# Fitting a helical minibinder to a methyltransferase domain

A protein surface that mixes aromatic and aliphatic side chains with exposed backbone and charged groups poses a double problem. A partner has to cover the nonpolar parts, yet any polar group it buries needs a replacement for the water it loses. The site considered here was such a surface, on a methyltransferase domain-containing protein from unclassified Elusimicrobiota. All structures and effects below were predicted by computation, and none comes from a binding measurement.

Target sequence: MFKDTRAADDKLFSYFRVFIDDKGVASVTPSSKYLVGRVLKAMDVKRASFIIEYGAADGVVTRKILEKMPAQCKLLAIELNEKFYSDLNKISDPRLIAHHGDVRGVVHIAEQRGLGPADVIVSGIPFAFLSSSGRNDLLADTARLLKPGGRFVGYQVTTHLIHPLHAHFKKVKTEFELRNIPPNFVFTAFK

Starting binder, 63 residues in four helices: MTEEELKEKQKKVLKRLAKKAEKSGNKKLAKQLKFSIVLLDMDDKELDKMVEKYPDVAEAFFS

Modelled complex:
Amino acid sequence: MFKDTRAADDKLFSYFRVFIDDKGVASVTPSSKYLVGRVLKAMDVKRASFIIEYGAADGVVTRKILEKMPAQCKLLAIELNEKFYSDLNKISDPRLIAHHGDVRGVVHIAEQRGLGPADVIVSGIPFAFLSSSGRNDLLADTARLLKPGGRFVGYQVTTHLIHPLHAHFKKVKTEFELRNIPPNFVFTAFK
Amino acid sequence: MTEEELKEKQKKVLKRLAKKAEKSGNKKLAKQLKFSIVLLDMDDKELDKMVEKYPDVAEAFFS
């Protein structure tokens, strides 16, 4: 008796649709202060002059970066979702450069604005939803945009960043933040 | 910790949280936690197939 693979595909599609219907681009549960704190510590922003954030979403990490970064530092926050971009654009901090666009164009976006190279690039986007070539392309661009000695900090629920990070960076540190729903990994990759 | 050990640690936590969310009636959270478990079990080929098969959904979620 053969198992029907269509039932498995329909189940996966149903789960995928749940995230879209439940505003899959918006967080269902906000990032905890413990996750945000761990991300900010991994970023080590106190001497940064330029920071890029991939996917600002509801702006929780964005606001904490602005609070902790030096007064002369610039933050480029890239957000594709129109509603999140609109909210991001309401933050009245002149050091914040909100850009409505796709992070896959980050090299062009930074060059167009005369920005770079970056001390830190941080990302909360779910890399699992890029193709494997898309993940490698974005990480190659990320490494290109970083200063020597700069770092990438990624936080997400899955482990799919581990192998491609090692392909593009010399050193990768992995932390686990259990005090969040869901728990997140925090990856720090050093150029 | 190895990647496999990290994956198994996260799956154990997600399963416990999904069970708690179901018992508390939080169906939305339970579905999201279960989806995260499914994603953790996917390799790159399975993820690429999902993205290729459902490009509109994948792009909306990424964006």

Each candidate carried one change and was compared with the best design so far, initially the starting binder. Changes always refer to binder residues.

## Helix 2 and the C-terminal tail

L40Y, in helix 2, was predicted to bind worse than the starting design. The leucine had packed against target T158, in a loop, whereas the tyrosine variant could not be placed reliably on the target. A rigid, bulky ring may have been hard to accommodate there.

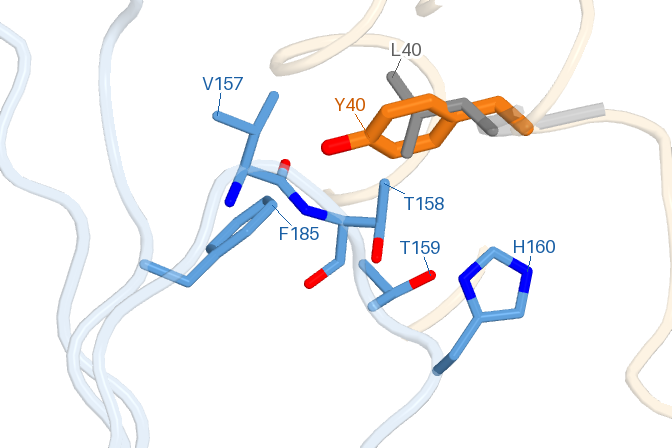
L40Y laid onto the earlier design's pose near target T158, T159 and H160, with the old side chain gray, the new one orange and target residues blue. Dashes in these pictures mark polar contacts in a single prediction; the text goes by what most predictions agree on, which may be fewer bonds.

S63G, at the binder's C-terminus, scored about level with the starting design and was not kept. The serine had only grazed target E79, L80 and N81, and glycine still brushed E79 and L80. This side chain apparently contributed little.

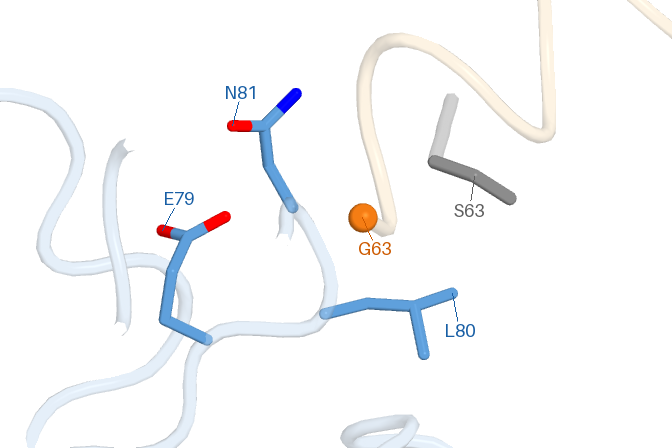
S63G beside target E79, L80 and N81.

With L39T, back in helix 2, predicted binding was weaker. The leucine had rested on the ring of target F129, and the variant had no dependable bound structure. Threonine is shorter, more polar and less favorable in a helix, so poorer coverage of the ring or a less stable helix could have been responsible.

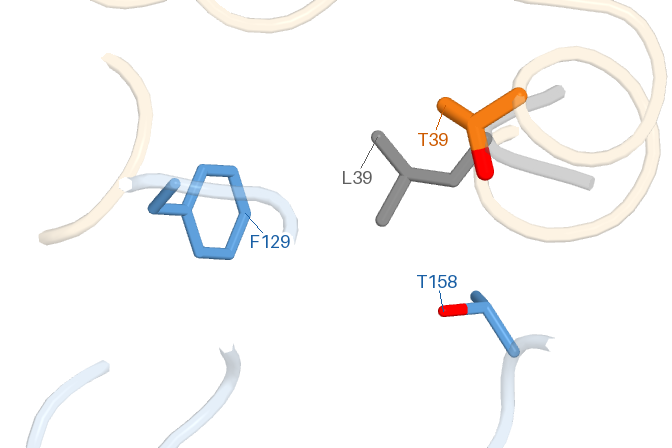
L39T superimposed on the earlier design's pose, with target F129 and T158.

## Helices 3 and 4 near the target's arginines

D44E, in helix 3, left predicted binding essentially unchanged, so aspartate stayed. Both acids packed on target S132 and formed a salt bridge with target R135. Arginine's long, flexible side chain could presumably meet a carboxylate at either distance.

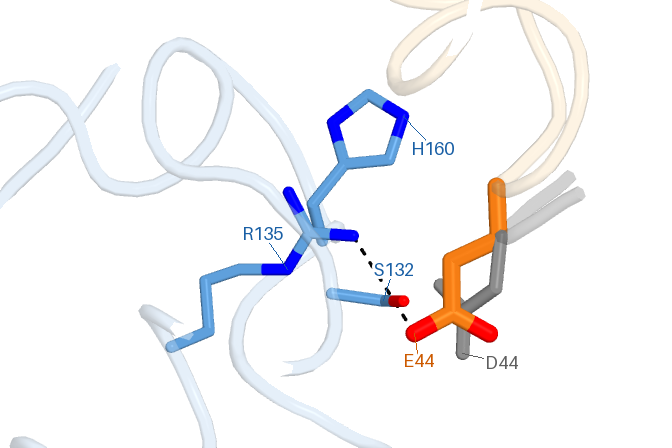
D44E with target S132, R135 and H160.

The helix 4 candidate E59F scored far below the starting design. The glutamate had formed a salt bridge with target R104, and with phenylalanine the binder's position became uncertain. An aromatic ring can interact with arginine, but it supplies no opposite charge, which may have mattered here.

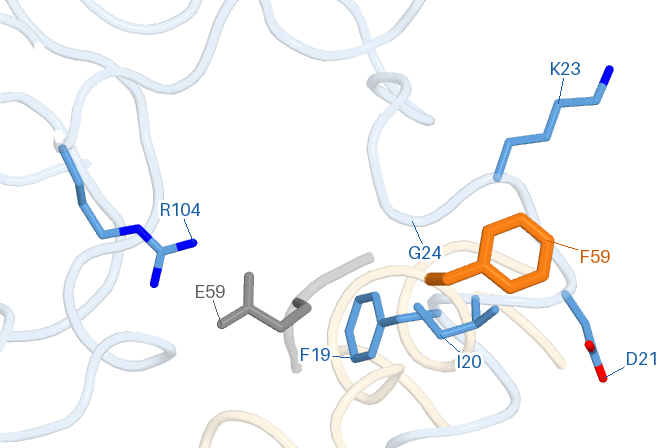
E59F laid onto the earlier design's pose, with target F19, I20 and R104.

L47V, in helix 3, was predicted to bind worse. The leucine had packed against target A128 and H160; no trustworthy complex emerged for valine. Being a carbon shorter, valine may have failed to reach these partners, and its branching next to the backbone also suits helices poorly.

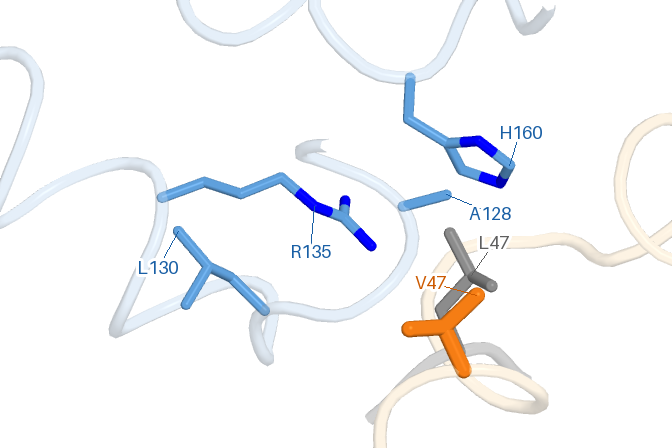
L47V near target A128, L130 and H160.

Predicted binding was also weaker for E59M, in helix 4. Methionine is flexible and close to glutamate in size, yet it could not replace the salt bridge to target R104, and the binding arrangement was again unresolved. Two differently shaped neutral residues had now lost ground, suggesting that the charge was important.

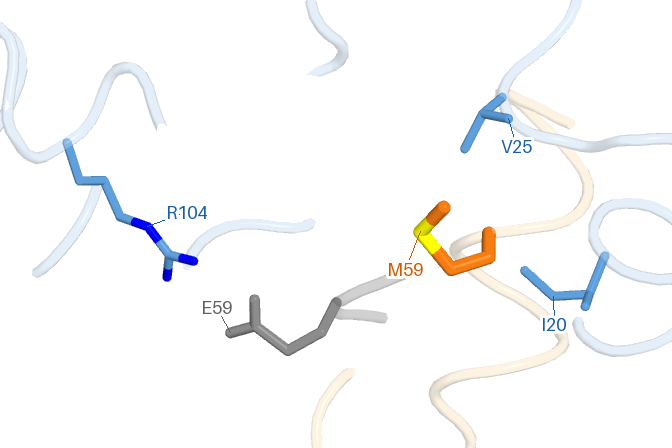
E59M superimposed on the earlier design's pose, with target I20, V25 and R104.

## Helices 1 and 2 at the target's strands and neighboring loop

K9M, in helix 1, was predicted to bind far better and became the best design so far. The lysine had packed on target F176, while methionine lay against both F176 and F185, on the target's strands. It kept a long, flexible chain but shed the charge, probably making it a better cover for these rings. The gain came even though binder Q10 stopped packing on target P183. Later candidates all carried M9.

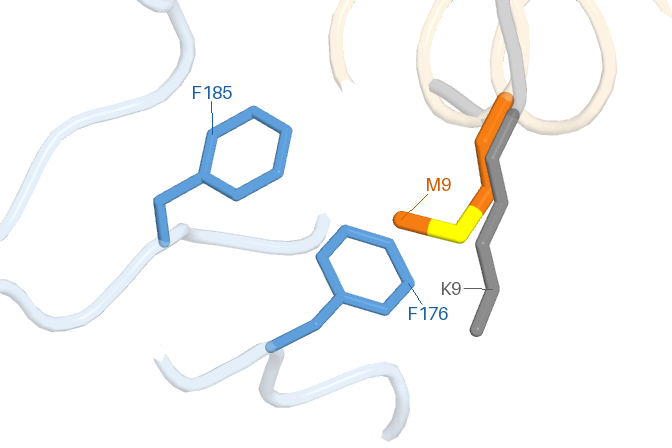
K9M against target F176 and F185.

L40F, in helix 2, scored far below the K9M design. The ring kept leucine's contact with target T158 and added T159. Elsewhere, binder L14, Q32 and E46 newly touched target V157, V25 and L12, respectively, while binder V13 left target L178. These contacts do not explain so large a drop, although the result with tyrosine also suggested a poor fit for rings. Added contacts need not mean a better design.

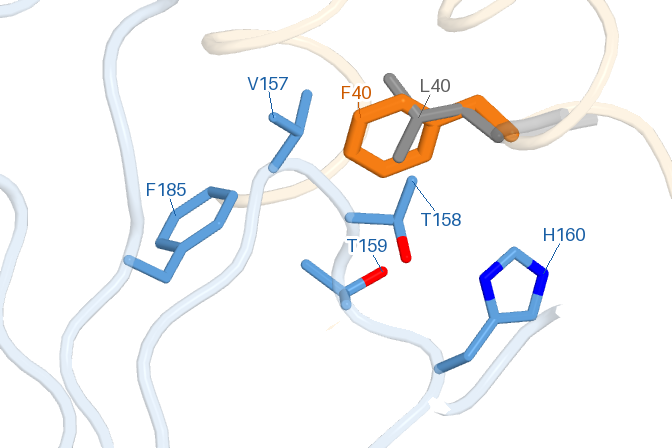
L40F beside target V157, T158 and T159.

## Hydrogen bonds to the target's backbone

For D48V, in helix 3, predicted binding was much weaker. The aspartate had hydrogen-bonded to both the backbone and the side chain of target S132. Valine can make neither bond, and the variant settled into no reliable position on the target.

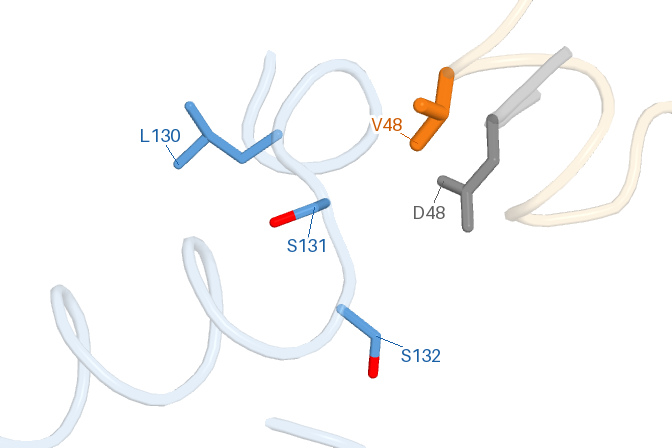
D48V near target L130, S131 and S132.

D48G likewise scored far below the best design so far. Glycine made no lasting contact with the target, and binder D44 no longer packed on target S132, although binder Q32 gained a contact with target V25. Since a branched side chain and no side chain both fared badly, the lost hydrogen bonds were the likeliest common cause.

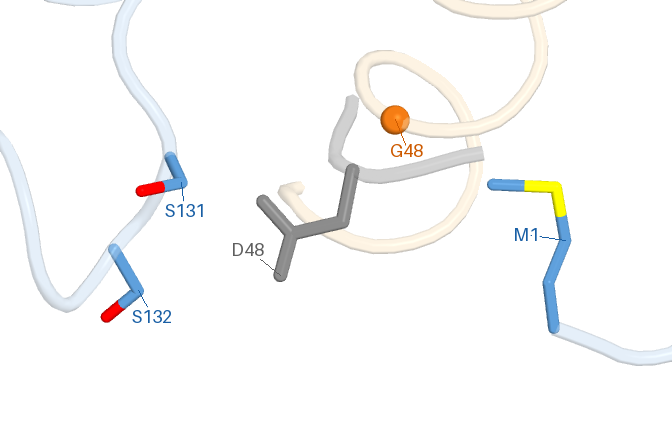
D48G with target S131 and S132.

Q10M, in helix 1, was predicted to bind about equally well and was not carried forward. The glutamine had hydrogen-bonded to the backbone of target V157 and P183 and packed on F176 and F185. Methionine gave up those bonds but packed on all of these residues and on target N184. Meanwhile, binder Q32 gained packing and a backbone hydrogen bond at target V25, and binder E46 approached the like-charged target D9. Broader packing may have offset the lost polar bonds.

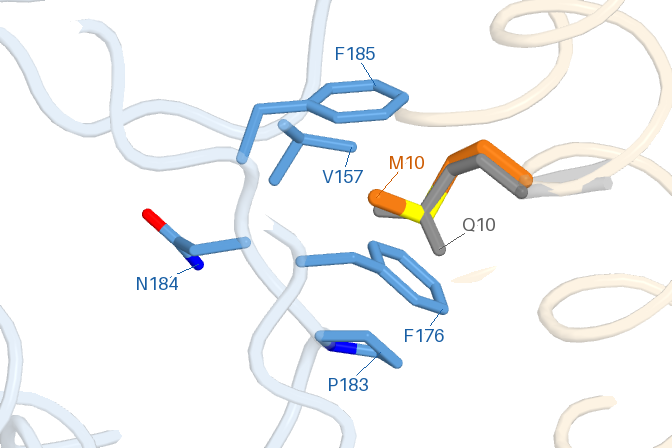
Q10M among target V157, F176, P183, N184 and F185.

## The aromatic patch around target F16 and F129

Y54S, in the loop between helices 3 and 4, was predicted to bind far worse. The tyrosine had spread across target F13, F16, R17 and I20. Serine made only a hydrogen bond to R17, and binder D56 gained a salt bridge with the same arginine. The new polar contacts apparently could not make up for uncovering a broad nonpolar surface.

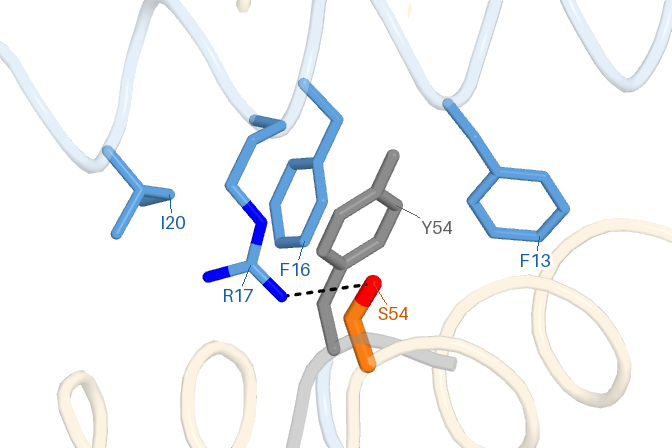
Y54S beside target F13, F16, R17 and I20.

L47M, in helix 3, made little difference to predicted binding, and leucine was retained. Methionine preserved the packing on target A128 and H160 and also reached F129, while binder E59 came close to the like-charged target D102. Set beside the valine result, this suggested that the position needed at least leucine's reach but allowed some freedom of shape.

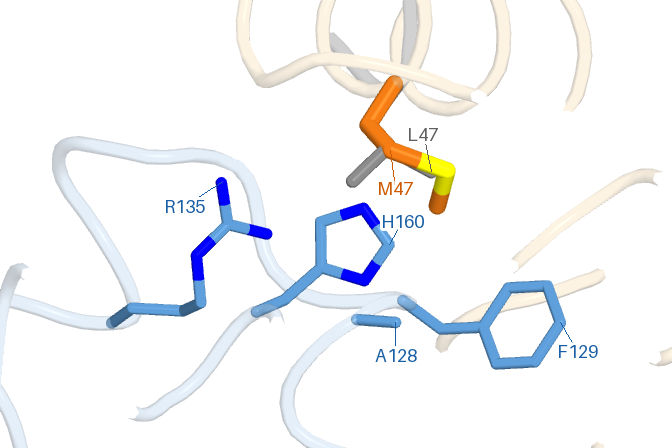
L47M with target A128, F129 and H160.

F61M, in helix 4, scored above the K9M design and replaced it as the best design so far. The phenylalanine had packed on target F19, P126 and F129. Methionine kept both aromatic partners and exchanged P126 for target A26. A flexible chain may have fitted against the rings more easily, though the contacts alone do not establish the cause.

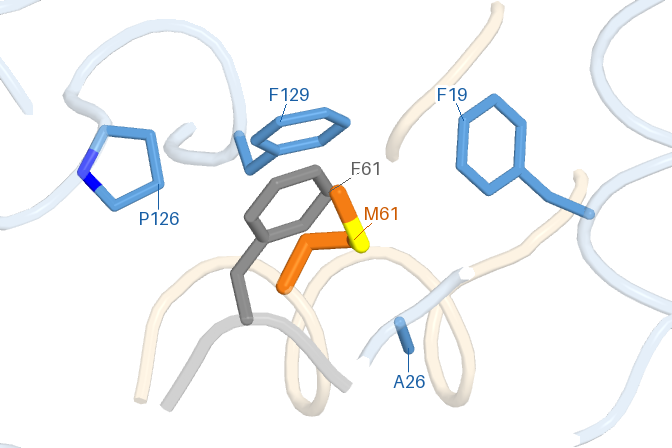
F61M among target F19, A26, P126 and F129.

## Helices 1, 3 and 4 against the target's phenylalanines

With Q10Y, in helix 1 of the K9M+F61M design, predicted binding was far weaker. The glutamine had lain against target F176 and F185 while bonding to the backbone of V157 and P183; tyrosine yielded no credible complex. Because methionine had been tolerated without those bonds, the ring's bulk and rigidity were the more likely problem.

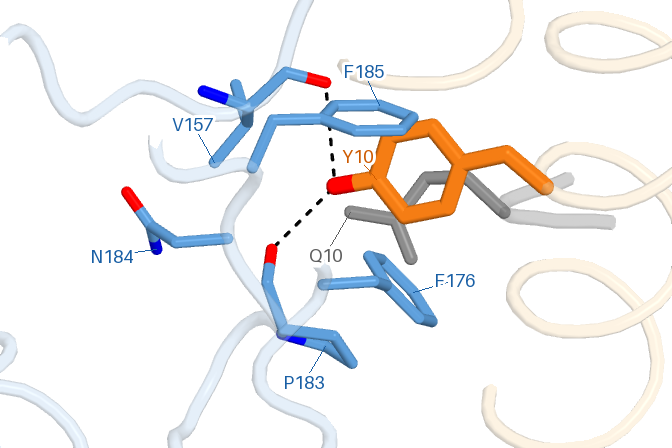
Q10Y near target V157, F176, P183 and F185.

M50F, in helix 3, scored about the same as the best design so far and was set aside. Both side chains packed on target F16 and F129, although the variant lost a hydrogen bond between the backbone of binder L39 and target H160. The position seemed to accept either large nonpolar residue, with no evident reward for an aromatic one.

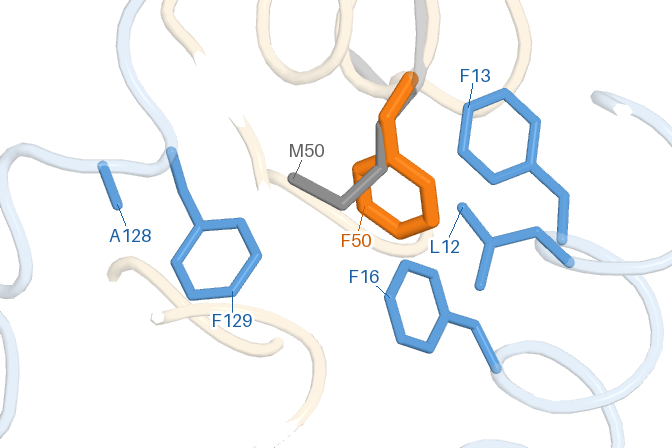
M50F against target F16 and F129.

F62L, in helix 4, was predicted to bind better and was kept. The phenylalanine had touched target V103, R104, I125 and L130. Leucine retained only L130 of these but gained target F129, and binder S63 now packed on target N81. The smaller side chain may have let the end of the helix sit more comfortably against the target.

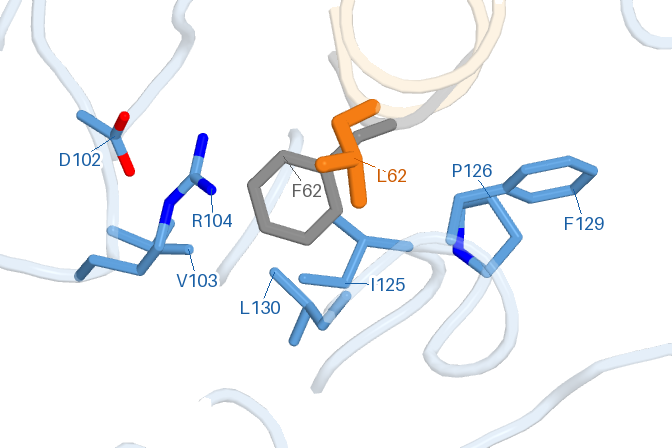
F62L with target V103, R104, I125, F129 and L130.

## What this target wants from a binder

The best design overall was K9M+F61M+F62L. It was predicted to bind far better than the starting design, and its interface was modelled with confidence.

Final sequence: MTEEELKEMQKKVLKRLAKKAEKSGNKKLAKQLKFSIVLLDMDDKELDKMVEKYPDVAEAMLS

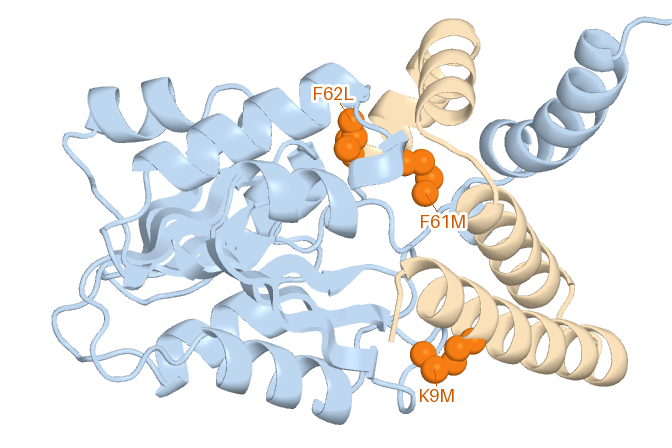
The whole final complex, with the target pale blue, the binder pale orange and the side chains that differ from the start as orange spheres.

The predictions favored nonpolar coverage of two aromatic regions. Over target F176 and F185, binder position 9 did much better with methionine than lysine, while position 10 accepted a slender glutamine or methionine. Around target F13, F16, F19 and F129, they favored leucine at binder position 39, leucine or methionine at 47, methionine or phenylalanine at 50, and tyrosine at 54. Methionine at 61 and leucine at 62 each outscored phenylalanine. Binder F35 also lay on this patch but was never varied.

They also favored keeping the binder's acidic anchors: D48 for hydrogen bonds to target S132, and E59 for the salt bridge with target R104. Either acid served at binder position 44, opposite target R135, and the side chain at 63 seemed to matter little.

The changes to avoid, by these predictions, were aromatic rings at binder positions 10 and 40, shorter side chains at 39, 47 and 54, and nonpolar replacements for the acids at 48 and 59.